# Nanobody mutations against a bacterial HTH asnC-type domain-containing protein

Target, an HTH asnC-type domain-containing protein: MYQIDKLDKEIVNLLMKDGRLSAAFIARTIRGVSERAVRYRIDRMVEAGVIRISAIVNPKSIGFNVVADVMLEVEADSLQDVAHRMALYECVSYVAYAIGDTDLSVQVIARDNNEVYRFVIEVIGKTPGVRKTSTMIVPQVLKDVYQWHIPTASFRYDMPEDRSS

Starting nanobody (both chains are numbered sequentially): QVQLVESGGGLVQAGGSLRLSCAASGFTSSNYVAHWYRQAPGKEREWVAAINSRGDLTHYADSVKGRFTISRDNAKNTVYLQMNSLKPEDTAVYYCNVLGFFSSPEGGDYWGQGTQVTVSA

All structures and binding effects here are computational predictions, not experimental measurements.

## N52L and F102H

In the starting design, our baseline, CDR2 residue N52 rests against target L88, and CDR3 residue F102 against target C91. Mutating both gives a large predicted loss. The mutant has no reliable binding pose, and neither mutation can be singled out.

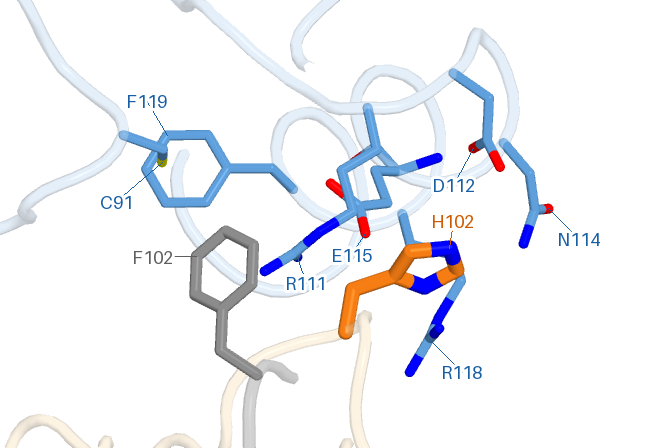
F102H overlaid on the baseline pose near target C91, R111 and E115, with the old side chain gray, the new one orange and target residues blue. In every panel, a dashed line is a polar contact in that particular model; the discussion ignores those that don't recur across predictions.

## L99F and F101R

In CDR3, L99 contacts target V123, while F101 lies against target E115 and F119. Predicted binding is far weaker with this pair. No convincing complex emerges; extra bulk at 99 or positive charge at 101 could be responsible.

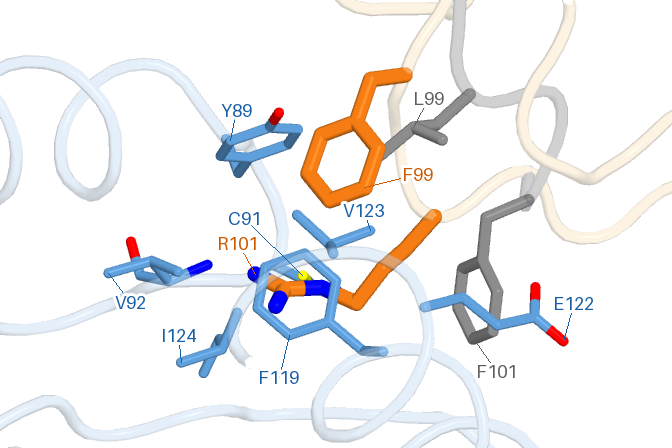
L99F and F101R overlaid on the baseline pose near target Y89, F119 and V123.

## L99V

This mutant shortens the leucine that touches target V123. Predicted affinity rises, and L99V enters the baseline. V99 packs against target Y89 instead, suggesting that a compact hydrophobic group fits better between the chains.

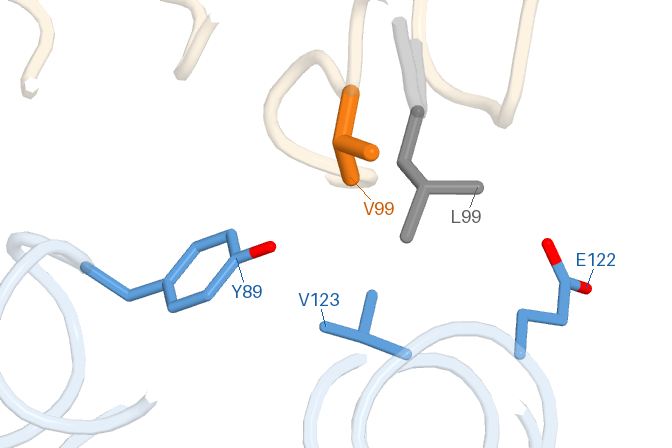
L99V with target Y89, E122 and V123.

## A50E

A50, in CDR2, only grazes target L88. The predicted effect of glutamate is strongly negative. The pose becomes uncertain, perhaps because a longer, charged side chain is forced against a hydrophobic residue.

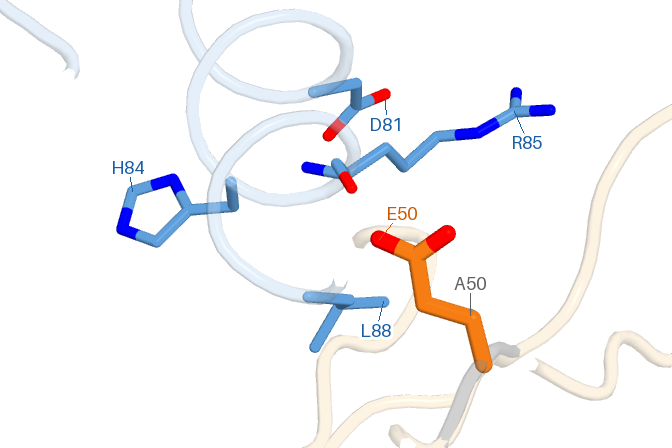
A50E overlaid on the baseline pose near target H84, R85 and L88.

## G107N

CDR3 residue G107 makes slight contact with target R118. Asparagine leaves predicted binding about the same, so glycine stays. N107 does pack against R118, but an added contact need not improve a design.

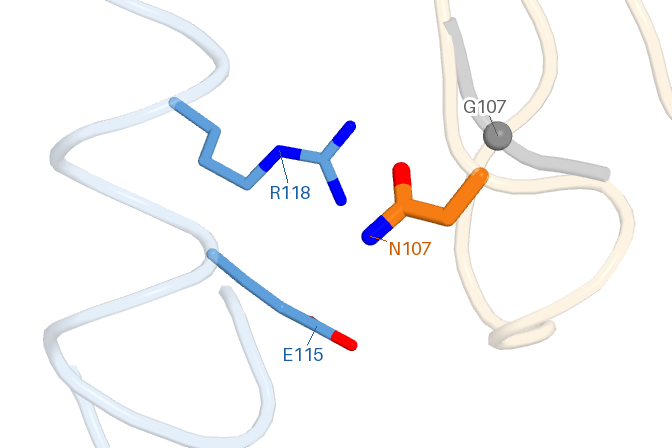
G107N with target E115 and R118.

## N52F

Here the asparagine against target L88 becomes aromatic. Predicted affinity falls sharply, leaving no dependable pose. Both hydrophobic replacements tried at 52 appear in mutants with large losses, so the site may need asparagine's modest size or its polarity.

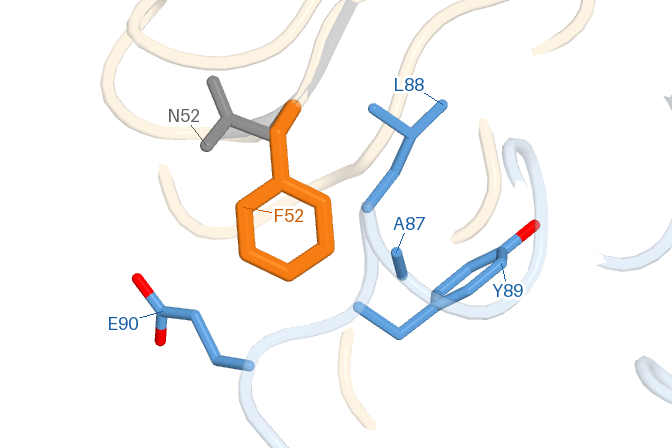
N52F overlaid on the baseline pose near target A87, L88, Y89 and E90.

## S103R

S103, in CDR3, lies against target R111 and hydrogen-bonds to it. Arginine is expected to reduce affinity greatly. The mutant cannot be placed with confidence, plausibly because it puts a bulky positive group beside another.

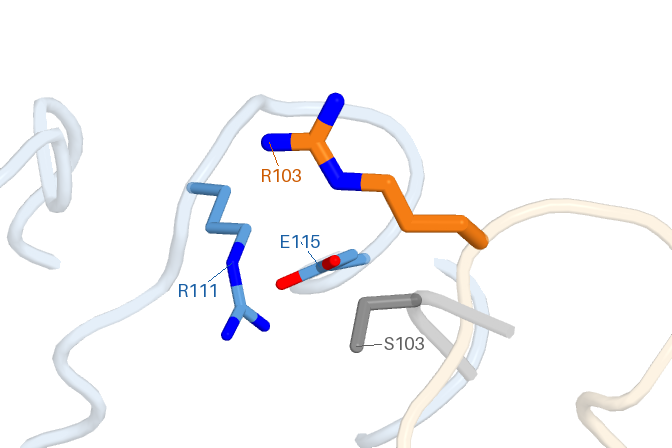
S103R with target R111 and E115.

## S53A

S53, in CDR2, forms a hydrogen bond with target E90. Removing its hydroxyl has little predicted effect, and serine is retained. A53 hardly reaches E90, so this bond appears dispensable.

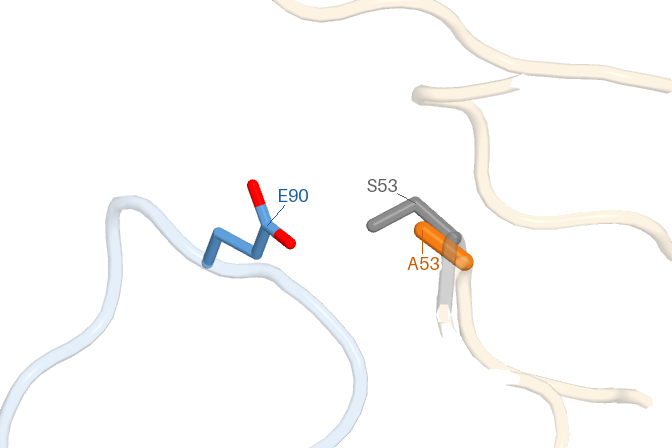
S53A with target E90.

## H59S

CDR2 residue H59 hydrogen-bonds to target D81 and packs against both D81 and H84 on that helix. Serine brings a large predicted loss. No trustworthy pose remains, probably because serine is too short to replace the ring's bonding and packing.

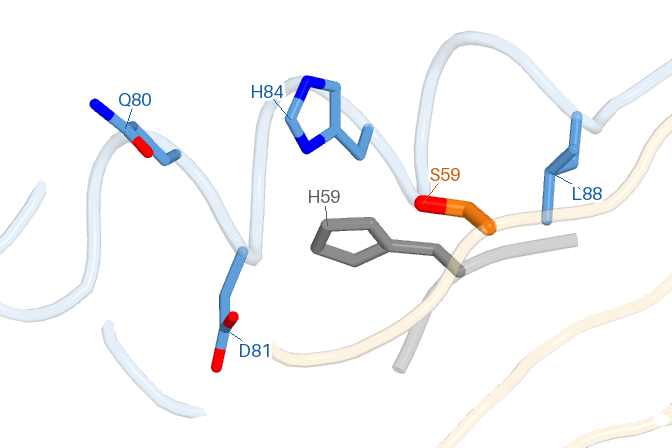
H59S with target Q80, D81, H84 and L88.

## F101V and G108L

In the current baseline, F101 has no consistent target contact, and G108, also in CDR3, skims target R118 and E122. Predicted affinity is essentially unchanged, and neither mutation is kept. V101 also lacks a steady partner, while L108 settles against target R118 and V123 without evident benefit.

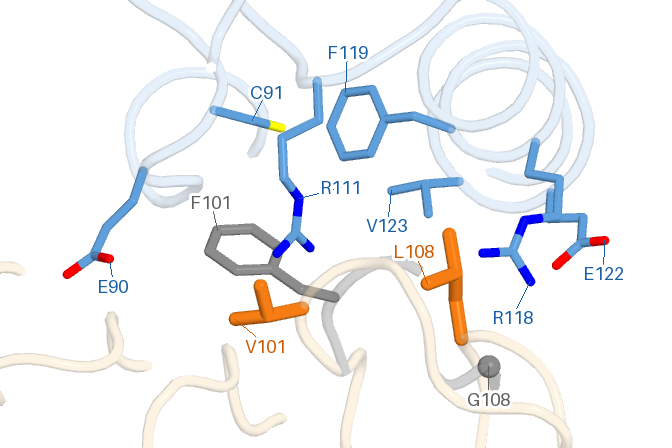
F101V and G108L with target E90, C91, R118, E122 and V123.

## D109V

D109, late in CDR3, lightly touches target K126. Valine gives a predicted gain and joins the baseline. V109 packs against target E122. Removing a negative charge near this glutamate probably helps, and valine can lie along its nonpolar stem.

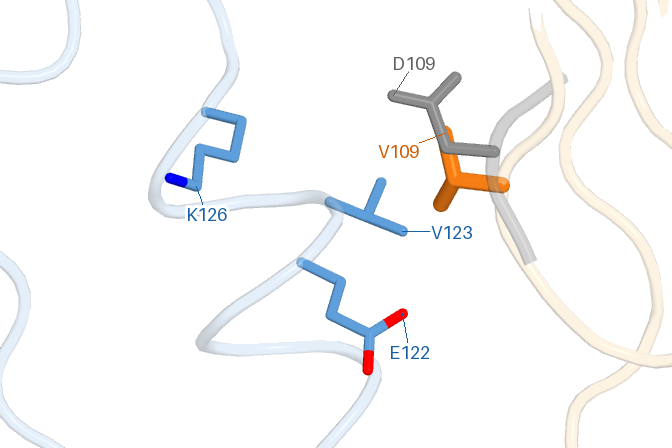
D109V with target E122, V123 and K126.

## L57Y

CDR2 residue L57 brushes target A87 and L88. The predicted effect of tyrosine is neutral, so leucine remains. Y57 hydrogen-bonds to target H84 and packs against H84, A87 and L88 on that helix, while binder A50 gains packing with L88. These contacts do not explain the lack of improvement.

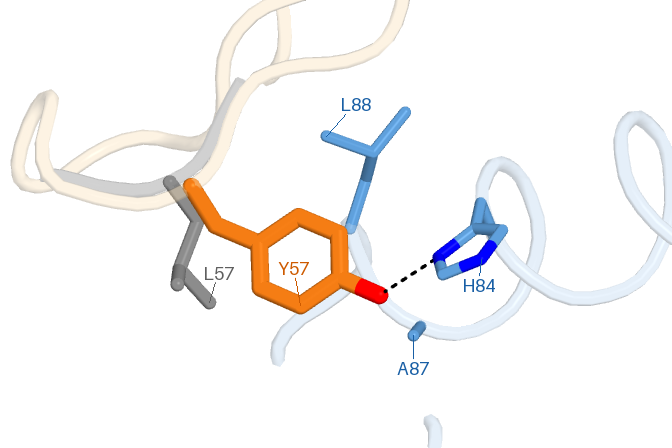
L57Y with target H84, A87 and L88.

## N31S and F101D

N31, in CDR1, just reaches target E90, and F101 now rests against target F64. Together the mutations are expected to enhance affinity, and both are carried forward. S31 hydrogen-bonds to E90, and the backbone of binder S103 gains a hydrogen bond to target R111. These bonds may outweigh the repulsion from placing D101 near E90, but neither mutation is tested alone.

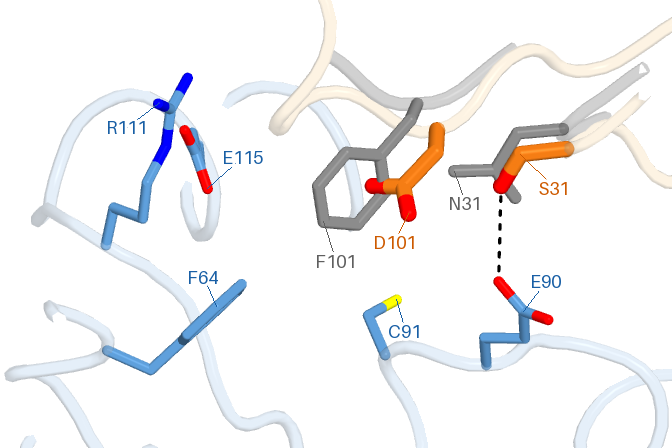
N31S and F101D with target F64, E90 and R111.

## H59T and S103R

H59 still bonds to target D81 and packs against it and target H84, while S103 contacts target R111, bonding through its backbone. Predicted binding is weaker for this mutant.

T59 packs against target H84 and R85 but loses the D81 bond. R103 forms a salt bridge with target D112 and packs against target R111 and E115, at the price of sitting near R111's positive charge. Elsewhere, binder D62 approaches target D81, binder D101 trades target E90 for E115 as its like-charged neighbor, and binder F102 loses E115. Either mutation could contribute, given the earlier losses at both positions.

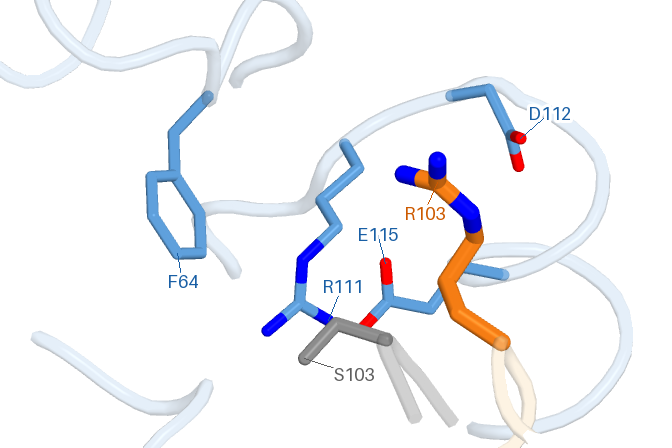
S103R with target F64, R111, D112 and E115.

## L57V and G107P

L57 touches target A87 and L88 lightly, and the backbone of G107 now hydrogen-bonds to target R118. The predicted effect of the pair is strongly negative.

V57 packs against target L88, but P107 loses the R118 bond, and binder S103 loses its backbone bond to target R111. Binder F102 leaves target R118 and V123 for target C91 and V108, while binder V99 picks up V123. Proline's rigid backbone may reshape CDR3, although its effect is not separated from that of L57V.

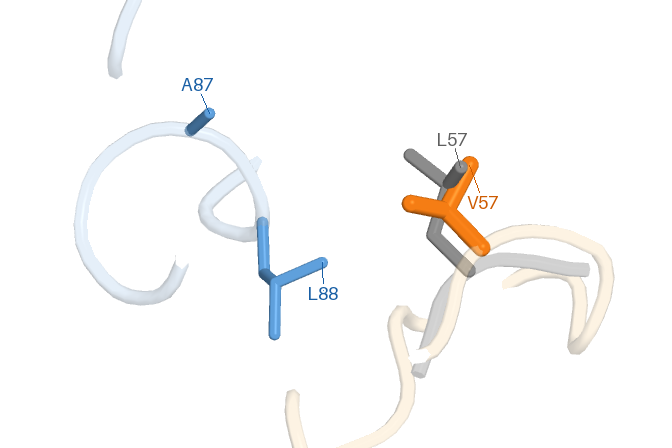
L57V with target A87 and L88.

## F102W

F102 now spans target E115, R118, F119, E122 and V123 along a helix. With tryptophan, predicted affinity falls. W102 keeps the first part of this patch but loses E122 and V123, suggesting that the larger ring cannot seat as fully.

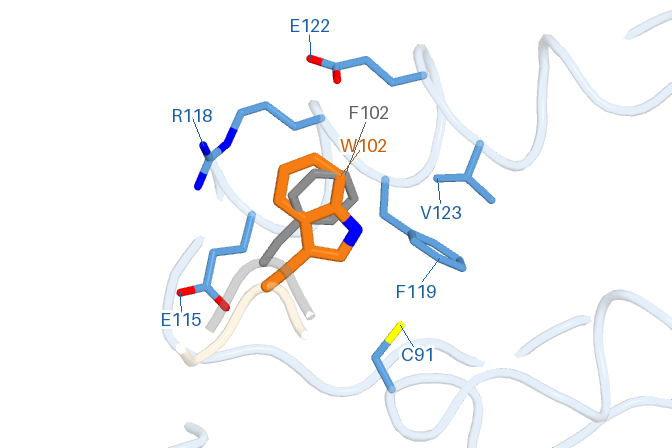
F102W with target C91, E115, R118, F119, E122 and V123.

## V99W

V99 packs against target Y89. Tryptophan produces a large predicted loss. There is no credible pose, which fits a tight space: valine improves on leucine here, and both mutants carrying an aromatic residue fare much worse.

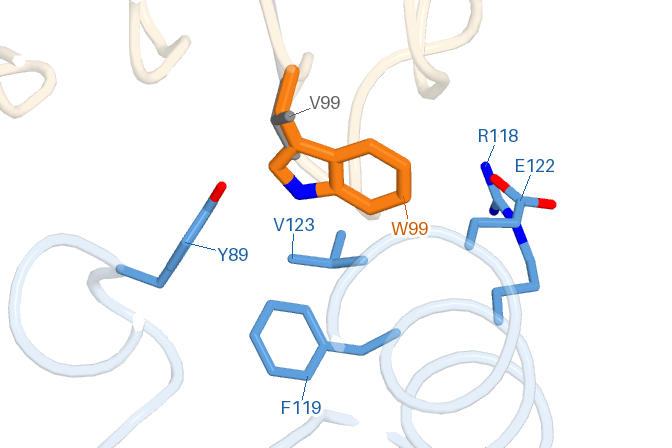
V99W with target Y89, F119 and V123.

## G108S

G108 has only a glancing contact with target R118. Serine is expected to reduce affinity. S108 grazes target R118 and E122, binder S103 loses its backbone bond to target R111, and binder D101 nears the like-charged target E115. A loop shift may be responsible, but simple crowding is unlikely, since leucine was tolerated alongside F101V in an earlier baseline.

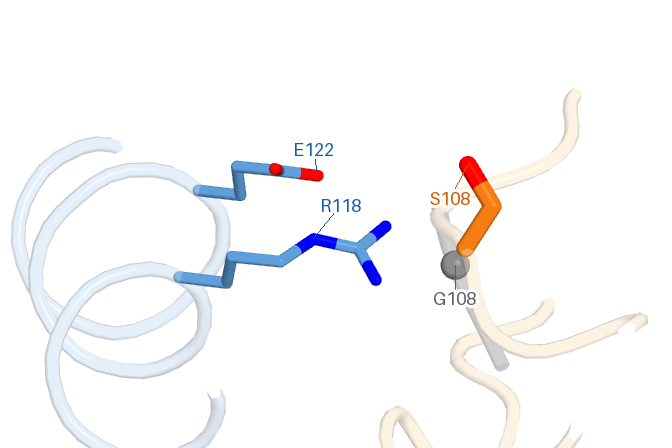
G108S with target R118 and E122.

## The final design

The best design carries N31S, L99V, F101D and D109V. Its predicted binding is far stronger than that of the starting nanobody, and its interface is modelled with confidence.

Final sequence: QVQLVESGGGLVQAGGSLRLSCAASGFTSSSYVAHWYRQAPGKEREWVAAINSRGDLTHYADSVKGRFTISRDNAKNTVYLQMNSLKPEDTAVYYCNVVGDFSSPEGGVYWGQGTQVTVSA

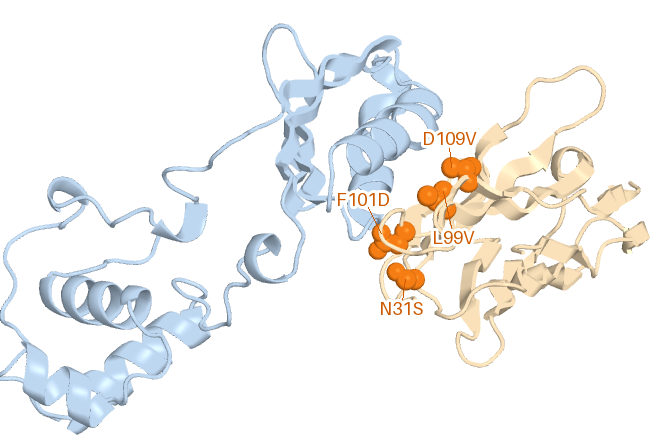
The final complex, with the target pale blue, the binder pale orange and side chains that differ from the start as orange spheres.

## What this target wants from a binder

Along the target stretch from D81 to E90, the predictions favor histidine at binder 59 against D81 and H84, a small residue at 50 and asparagine at 52 beside L88, and compact valine at 99 against Y89. The untested binder residues V33, H35, Y37 and W47 also line this surface, with H35 hydrogen-bonding to target Y89 and Y37 to target R85. Binder serines 31 and 53 bond to target E90, though the bond from 53 seems optional and S31 is supported only together with D101.

On the target helix from E115 to V123, the predictions favor phenylalanine at binder 102 and uncharged valine at 109. The best design also keeps serine at 103 and glycine at 107 and 108, with backbone bonds from 103 and 107 to target R111 and R118.

The predictions argue against aromatic bulk at 52 or 99, glutamate at 50, a short side chain at 59, tryptophan at 102, arginine at 103, serine at 108 and, less certainly, proline at 107. Extra contacts from larger side chains at 57, 107 or 108 bring no clear predicted gain.